Q: The target is the AraC family ligand binding domain-containing protein from Savagea: MQKYHIPKQSKKVQAIIQSPPLHVMTVQLKEGEQLAKHQVGRHVLIIVREGRVIFEGESGTFPLTQDDVFHMHPDTPHSVTAVEDTQFFLIQYDE

The starting nanobody, numbered sequentially along its chain, is: QVQLQESGGGSVQAGGSLRLSCVASGSSFRLLMMDWYRQAPGKQRELVAGILSKGTLIYGDFVKGRFTISRDNAKNTVYLQMDSLKPEDTAVYYCAAFYRISRNRREDYWGHGTQVTVSS

The two are predicted to dock like this:
């Protein structure tokens, strides 16, 4: 069993766990900030810590808050927009 | 309390256009975003378009450049210009506004909806 600490001051994308097949990062976006469309070759889970963020892809547009868990299959193109200052966990799993 | 009043819905032939309006009243809270959602019978409500307080625009993928959201701050009004309408755009369209009330509290407000019907 291991506990990982999230730094008080973290980068926009901060690696927390790098232990294949498991990868955990935090992402911090300021209000109105966007991440351009891209895709990842892993399963991705998004869990919002604080704020509200919108994920956009060909299958829909998904507003997310702390009440949501969001899953993307490998190679799902998406873009991201922060509605307010937002932090979320980005959890990736290799198959 | 925030109140949202939609207008501009109606019936139109495929390929036609409609302009929806939504007037927001009654708040000094921090506005984060104003949106248009739609819901067709038997379907989930889906985001059509949004405009953040700082002006960033968001469109549902199905819009494909056919709709334009805009805002008139002087009138506290958000608009949805809908062009090249298709029968699958038939739905009730809802205006929504999202506010930050305090550090730990956010509130979502919804209009009553306006019907859009597109006939082939």

A: All structures and binding changes here come from computation, not measurement.

Q: The binder's R106, in CDR3, has no dependable contacts, as the starting pose is uncertain. Is predicted binding worse or better with R106→Y?

A: Worse. The pose stays uncertain, so contacts cannot explain why.

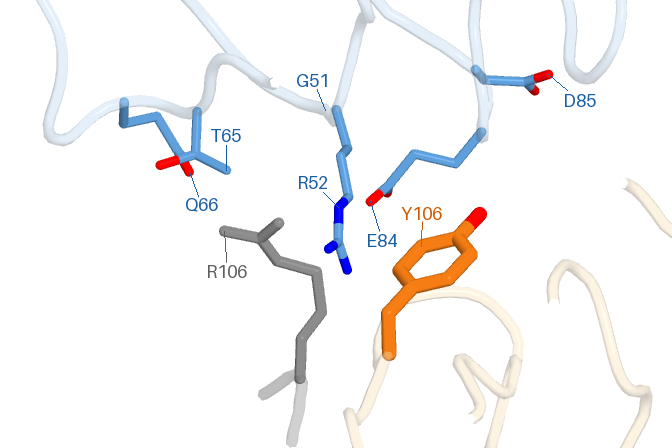
R106→Y near target R52, E84 and D85, with the old side chain gray, the new one orange and target residues blue. The close-ups each come from a single predicted structure, whose polar contacts are dashed; the text follows the consensus of the predictions, so the two can differ.

Q: Next come S53→A in CDR2 with F98→Y and R100→K in CDR3, all without established contacts. Should I worry about binding?

A: No, it is predicted to improve greatly, and this variant becomes the parent sequence. A credible pose appears, with Y98 against target R52 and V83 and hydrogen-bonded to E84. A53 and K100 make no lasting contact. Tyrosine's added hydroxyl may help, but the three changes share the credit.

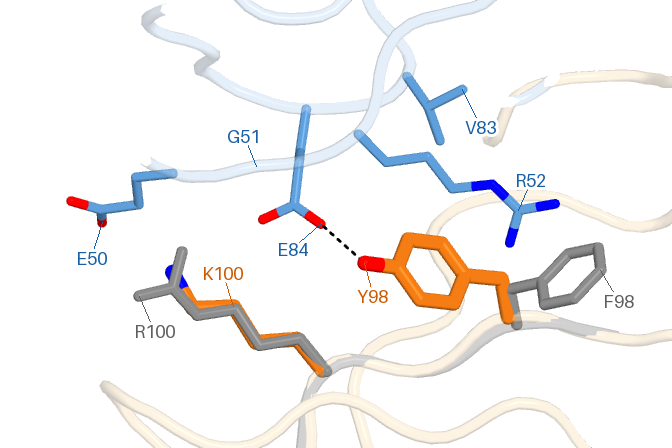
F98→Y and R100→K near target R52, V83 and E84.

Q: In CDR2, K54 rests against target E31. Would K54→Y make the modelled binding worse or better?

A: Far worse, with no reliable pose. Losing a positive charge beside a glutamate may be responsible.

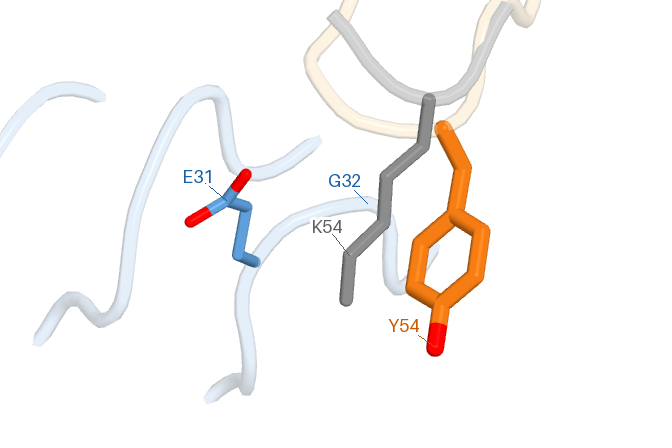
K54→Y, overlaid on the parent's pose, near target E31 and G32.

Q: F29 in CDR1 has no regular target contact, while D108 in CDR3 forms a salt bridge with target R52. Sort F29→G with D108→E: predicted stronger, weaker or no change?

A: Stronger, and both carry forward. E108 keeps the bridge, and G29 stays uninvolved. Binder D61 gains target G60, while L47 leaves target T61 and R106 loses a salt bridge to target E50. Glutamate's longer reach may suit the arginine, though neither change is tested alone.

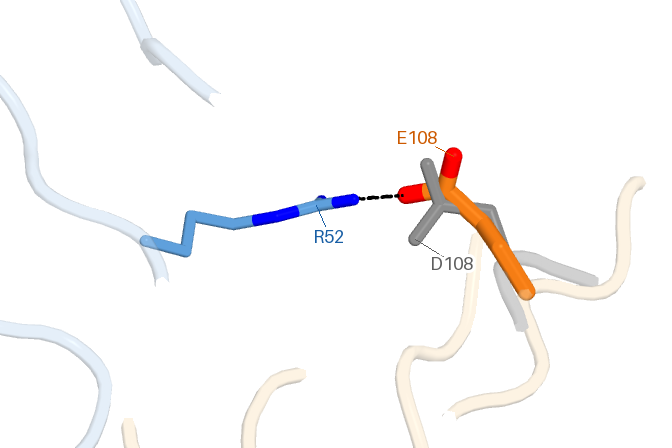
D108→E beside target R52.

Q: In this parent, K54 both touches target E31 and hydrogen-bonds to its backbone. Is predicted binding better after K54→Y, or not?

A: Not. It's worse. Y54 still touches E31 but lacks the hydrogen bond, and binder I58 loses target T81. A ring apparently cannot substitute for lysine's flexible, charged tip.

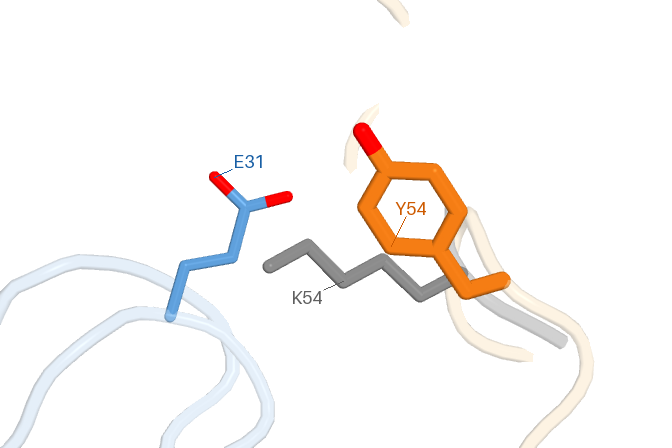
K54→Y beside target E31.

Q: R106 now lies against target E84 and forms a salt bridge with it. Is the R106→Y variant predicted to bind worse than the parent sequence?

A: Yes, far worse, and the pose becomes unreliable. Neutral tyrosine cannot form that salt bridge, which probably matters.

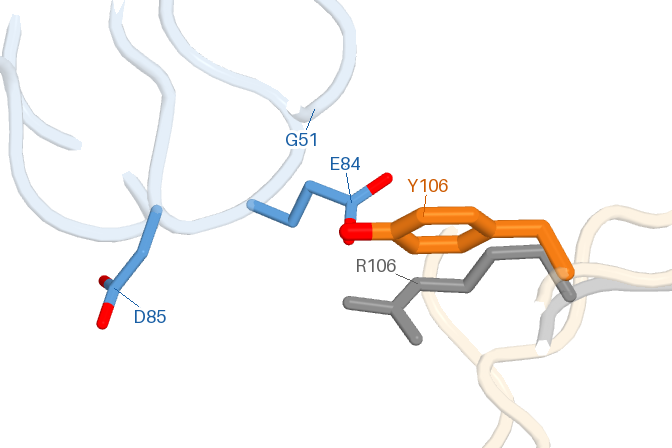
R106→Y, overlaid on the parent's pose, near target G51, E84 and D85.

Q: R30 in CDR1 forms a salt bridge with target E31, the residue K54 also holds. Is modelled binding worse or better with R30→Q and K54→R?

A: Far worse. Both new side chains only graze E31. Glutamine drops a charge, and arginine keeps one but may fit poorly where lysine reached the backbone. Their separate costs are unknown.

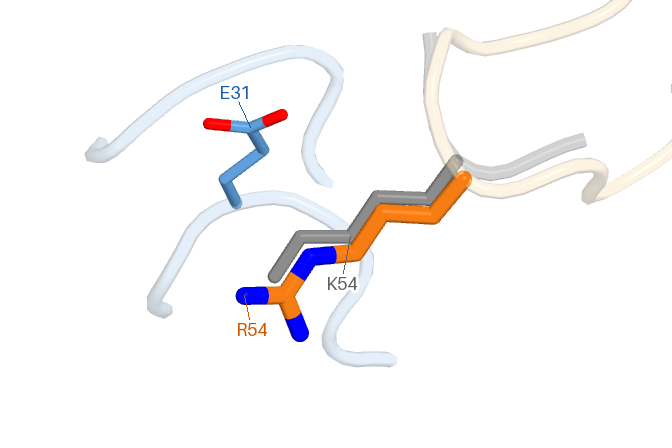
K54→R beside target E31.

Q: I58 in CDR2 sits against target I54, E56 and T81. Y98 contacts target R52, V83 and E84. I'm worried I58→L with Y98→L might hurt binding. Should I be?

A: Yes, it is predicted to worsen. L58 loses E56, and L98 keeps only R52. Binder L47, L52 and T56 gain contacts, but K54 and Y59 lose hydrogen bonds and D61 leaves target G60. Leucine lacks tyrosine's reach and hydroxyl, and branches differently from isoleucine, so either change could shift the fit.

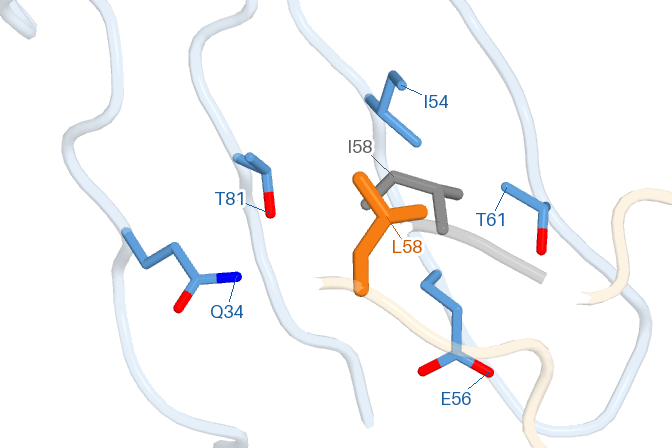
I58→L among target Q34, I54, E56, T61 and T81.

Q: Hypothetically, would K54→P with I58→T, replacing the lysine on target E31 and the isoleucine on target I54, E56 and T81, make binding worse or better?

A: Far worse in the prediction, with no trustworthy pose. Proline removes the charge and constrains the loop, while threonine offers less hydrophobic surface. Either could be at fault.

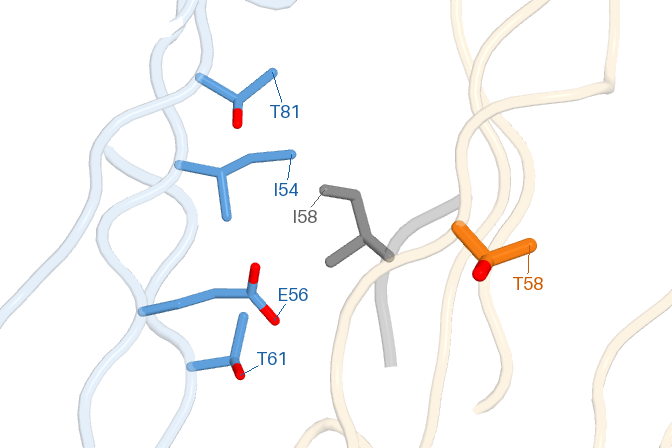
I58→T near target I54, E56, T61 and T81.

Q: L32 in CDR1 touches target E84, and Y59 in CDR2 hydrogen-bonds through its backbone to target T61. Is L32→V with Y59→W a predicted stronger binder, weaker binder or no change?

A: A much weaker binder. V32 touches target V83 instead, and W59 keeps the backbone bond. K54 loses its hydrogen bond, and I58 loses target E56. The shorter valine or bulkier tryptophan may unsettle neighboring residues.

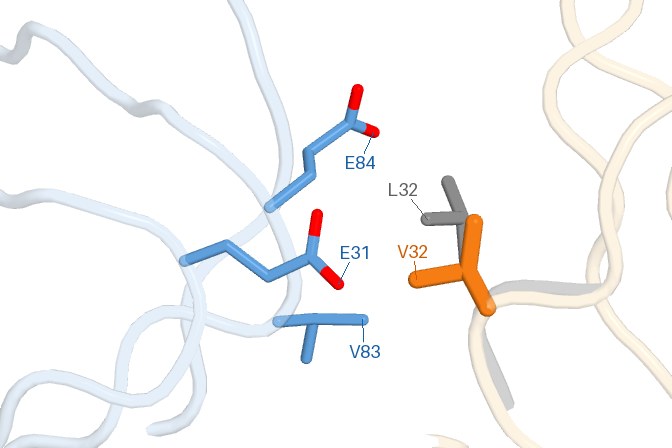
L32→V near target E31, V83 and E84.

Q: Besides L32 on target E84, there is T56 in CDR2, which just brushes target Q34 and T81. Is computed binding better after L32→Q with T56→S?

A: No, it's far worse, and no dependable pose remains. Both changes reduce hydrophobic character, a possible cause, though the blame cannot be divided.

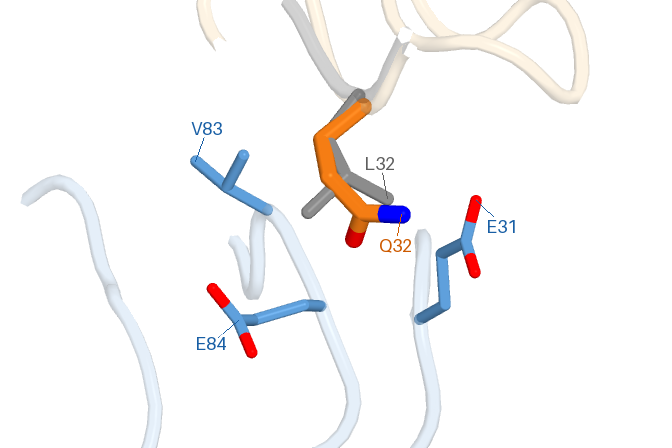
L32→Q near target E31, V83 and E84.

Q: Y98 lies across target R52, V83 and E84, hydrogen-bonding to the last. Is the Y98→R variant expected to bind worse than the parent?

A: Yes, far worse. R98 holds no stable contact. Binder L47 and T56 gain contacts, but the K54 and Y59 hydrogen bonds and D61's contact disappear. Arginine might seem suited to target E84, yet it probably clashes in charge with R52 and covers V83 less well than a ring.

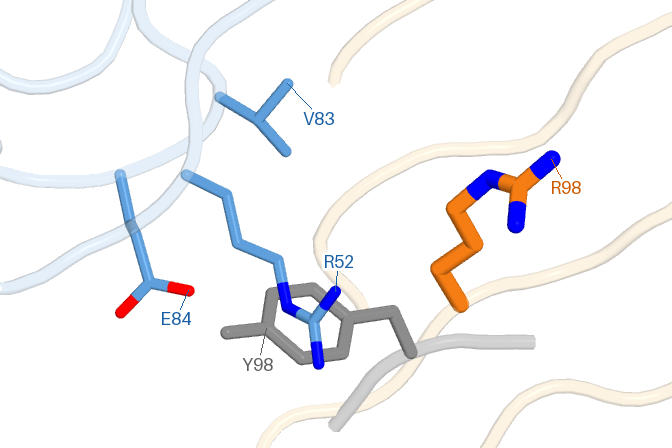
Y98→R near target R52, V83 and E84.

Q: T56 only skims target Q34 and T81. Is predicted binding worse or better with T56→I alone?

A: Better, and this becomes the parent sequence. I56 settles against target G32 and T81. Isoleucine keeps threonine's branching but swaps the hydroxyl for a larger nonpolar group, which likely fills space beside the glycine.

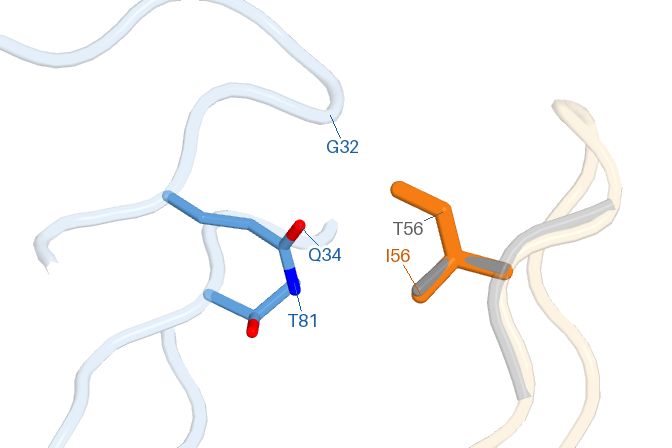
T56→I near target G32, Q34 and T81.

Q: L31 in CDR1 has no consistent target contact. Should I worry that L31→I might wreck binding?

A: No, it seems to leave predicted binding about the same, so the parent stays. I31 is equally uninvolved, as suits a neutral result, although binder L47 picks up target T61.

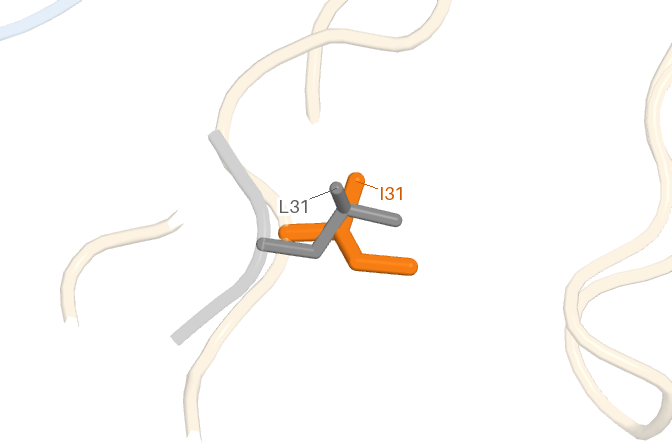
L31→I, with no target residue close enough to draw.

Q: Y59's backbone bonds to target T61, and R106 pairs with target E84. Would Y59→F with R106→W make modelled binding worse or better?

A: Far worse, leaving the pose unresolved. The lost charge at 106 is a likely cause, given the tyrosine result there, but Y59→F may contribute.

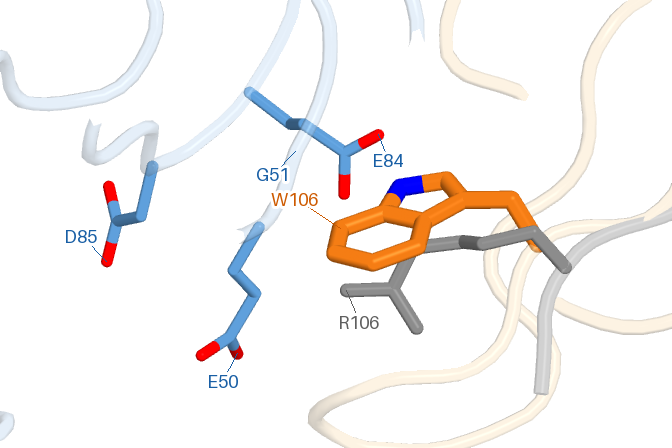
R106→W, overlaid on the parent's pose, near target E50, E84 and D85.

Q: S102 in CDR3 makes no persistent target contact. Which predicted bin fits S102→T: stronger, weaker or no change?

A: Essentially no change, and it is not kept. T102 also stays off the target, so its extra methyl presumably has nothing to meet.

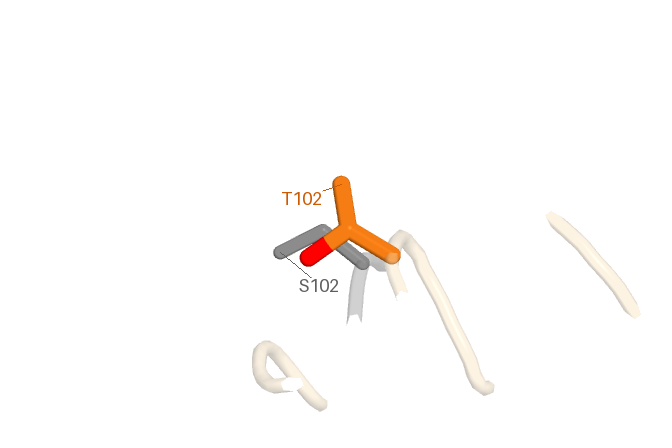
S102→T, with no target residue close enough to draw.

Q: L52 in CDR2 touches target V83, I58 covers target I54, E56 and T81, and R106 bridges to target E84. Is predicted binding better after L52→V, I58→R and R106→F?

A: No, far worse, without a convincing pose. Together they shorten a hydrophobic side chain, put charge on a partly nonpolar patch and remove a salt bridge. Any of these could matter.

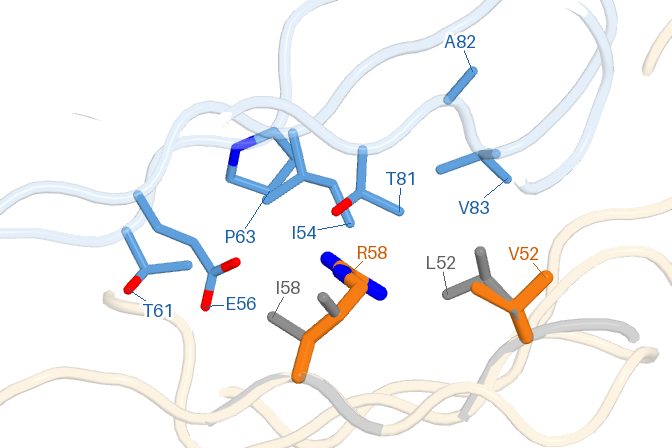
I58→R and L52→V, overlaid on the parent's pose, near target I54, E56, T81 and V83.

Q: Which design comes out best overall?

A: The one carrying F29→G, S53→A, T56→I, F98→Y, R100→K and D108→E. It is predicted to bind far better than the start, with moderate confidence in its interface: QVQLQESGGGSVQAGGSLRLSCVASGSSGRLLMMDWYRQAPGKQRELVAGILAKGILIYGDFVKGRFTISRDNAKNTVYLQMDSLKPEDTAVYYCAAYYKISRNRREEYWGHGTQVTVSS

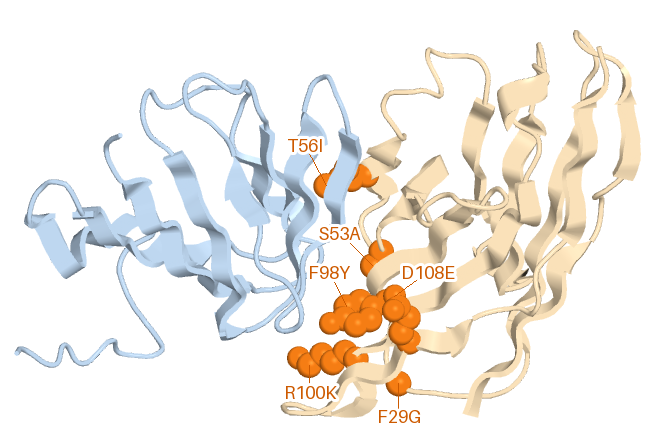
The final complex, with the target pale blue, the binder pale orange and side chains that differ from the start as orange spheres.

Q: What does this target want from a binder?

A: The predictions favor hydrophobic cover on its strands, flanked by matched charges. Binder M33, L52, I56 and I58 cover target I54, V83, G32 and T81 between them, with isoleucine beating threonine at 56. Y98 spans target R52, V83 and E84, apparently needing a ring with a hydrogen-bonding tip, while L32 also leans on E84.

For charge, they favor R30 and K54 at target E31, R106 at target E84, and E108 at target R52. Y59's backbone bonds to target T61, and framework residues Y37 and L47 on target P63, with D61 on target S59 and G60, extend the interface.

They disfavor aromatics at binder positions 54 and 106, and arginine at 98. Smaller or more polar residues at 32, 52, 56 and 58 also look risky, though that evidence comes only from combined changes. Conservative swaps at 31 and 102, away from the target, make little predicted difference.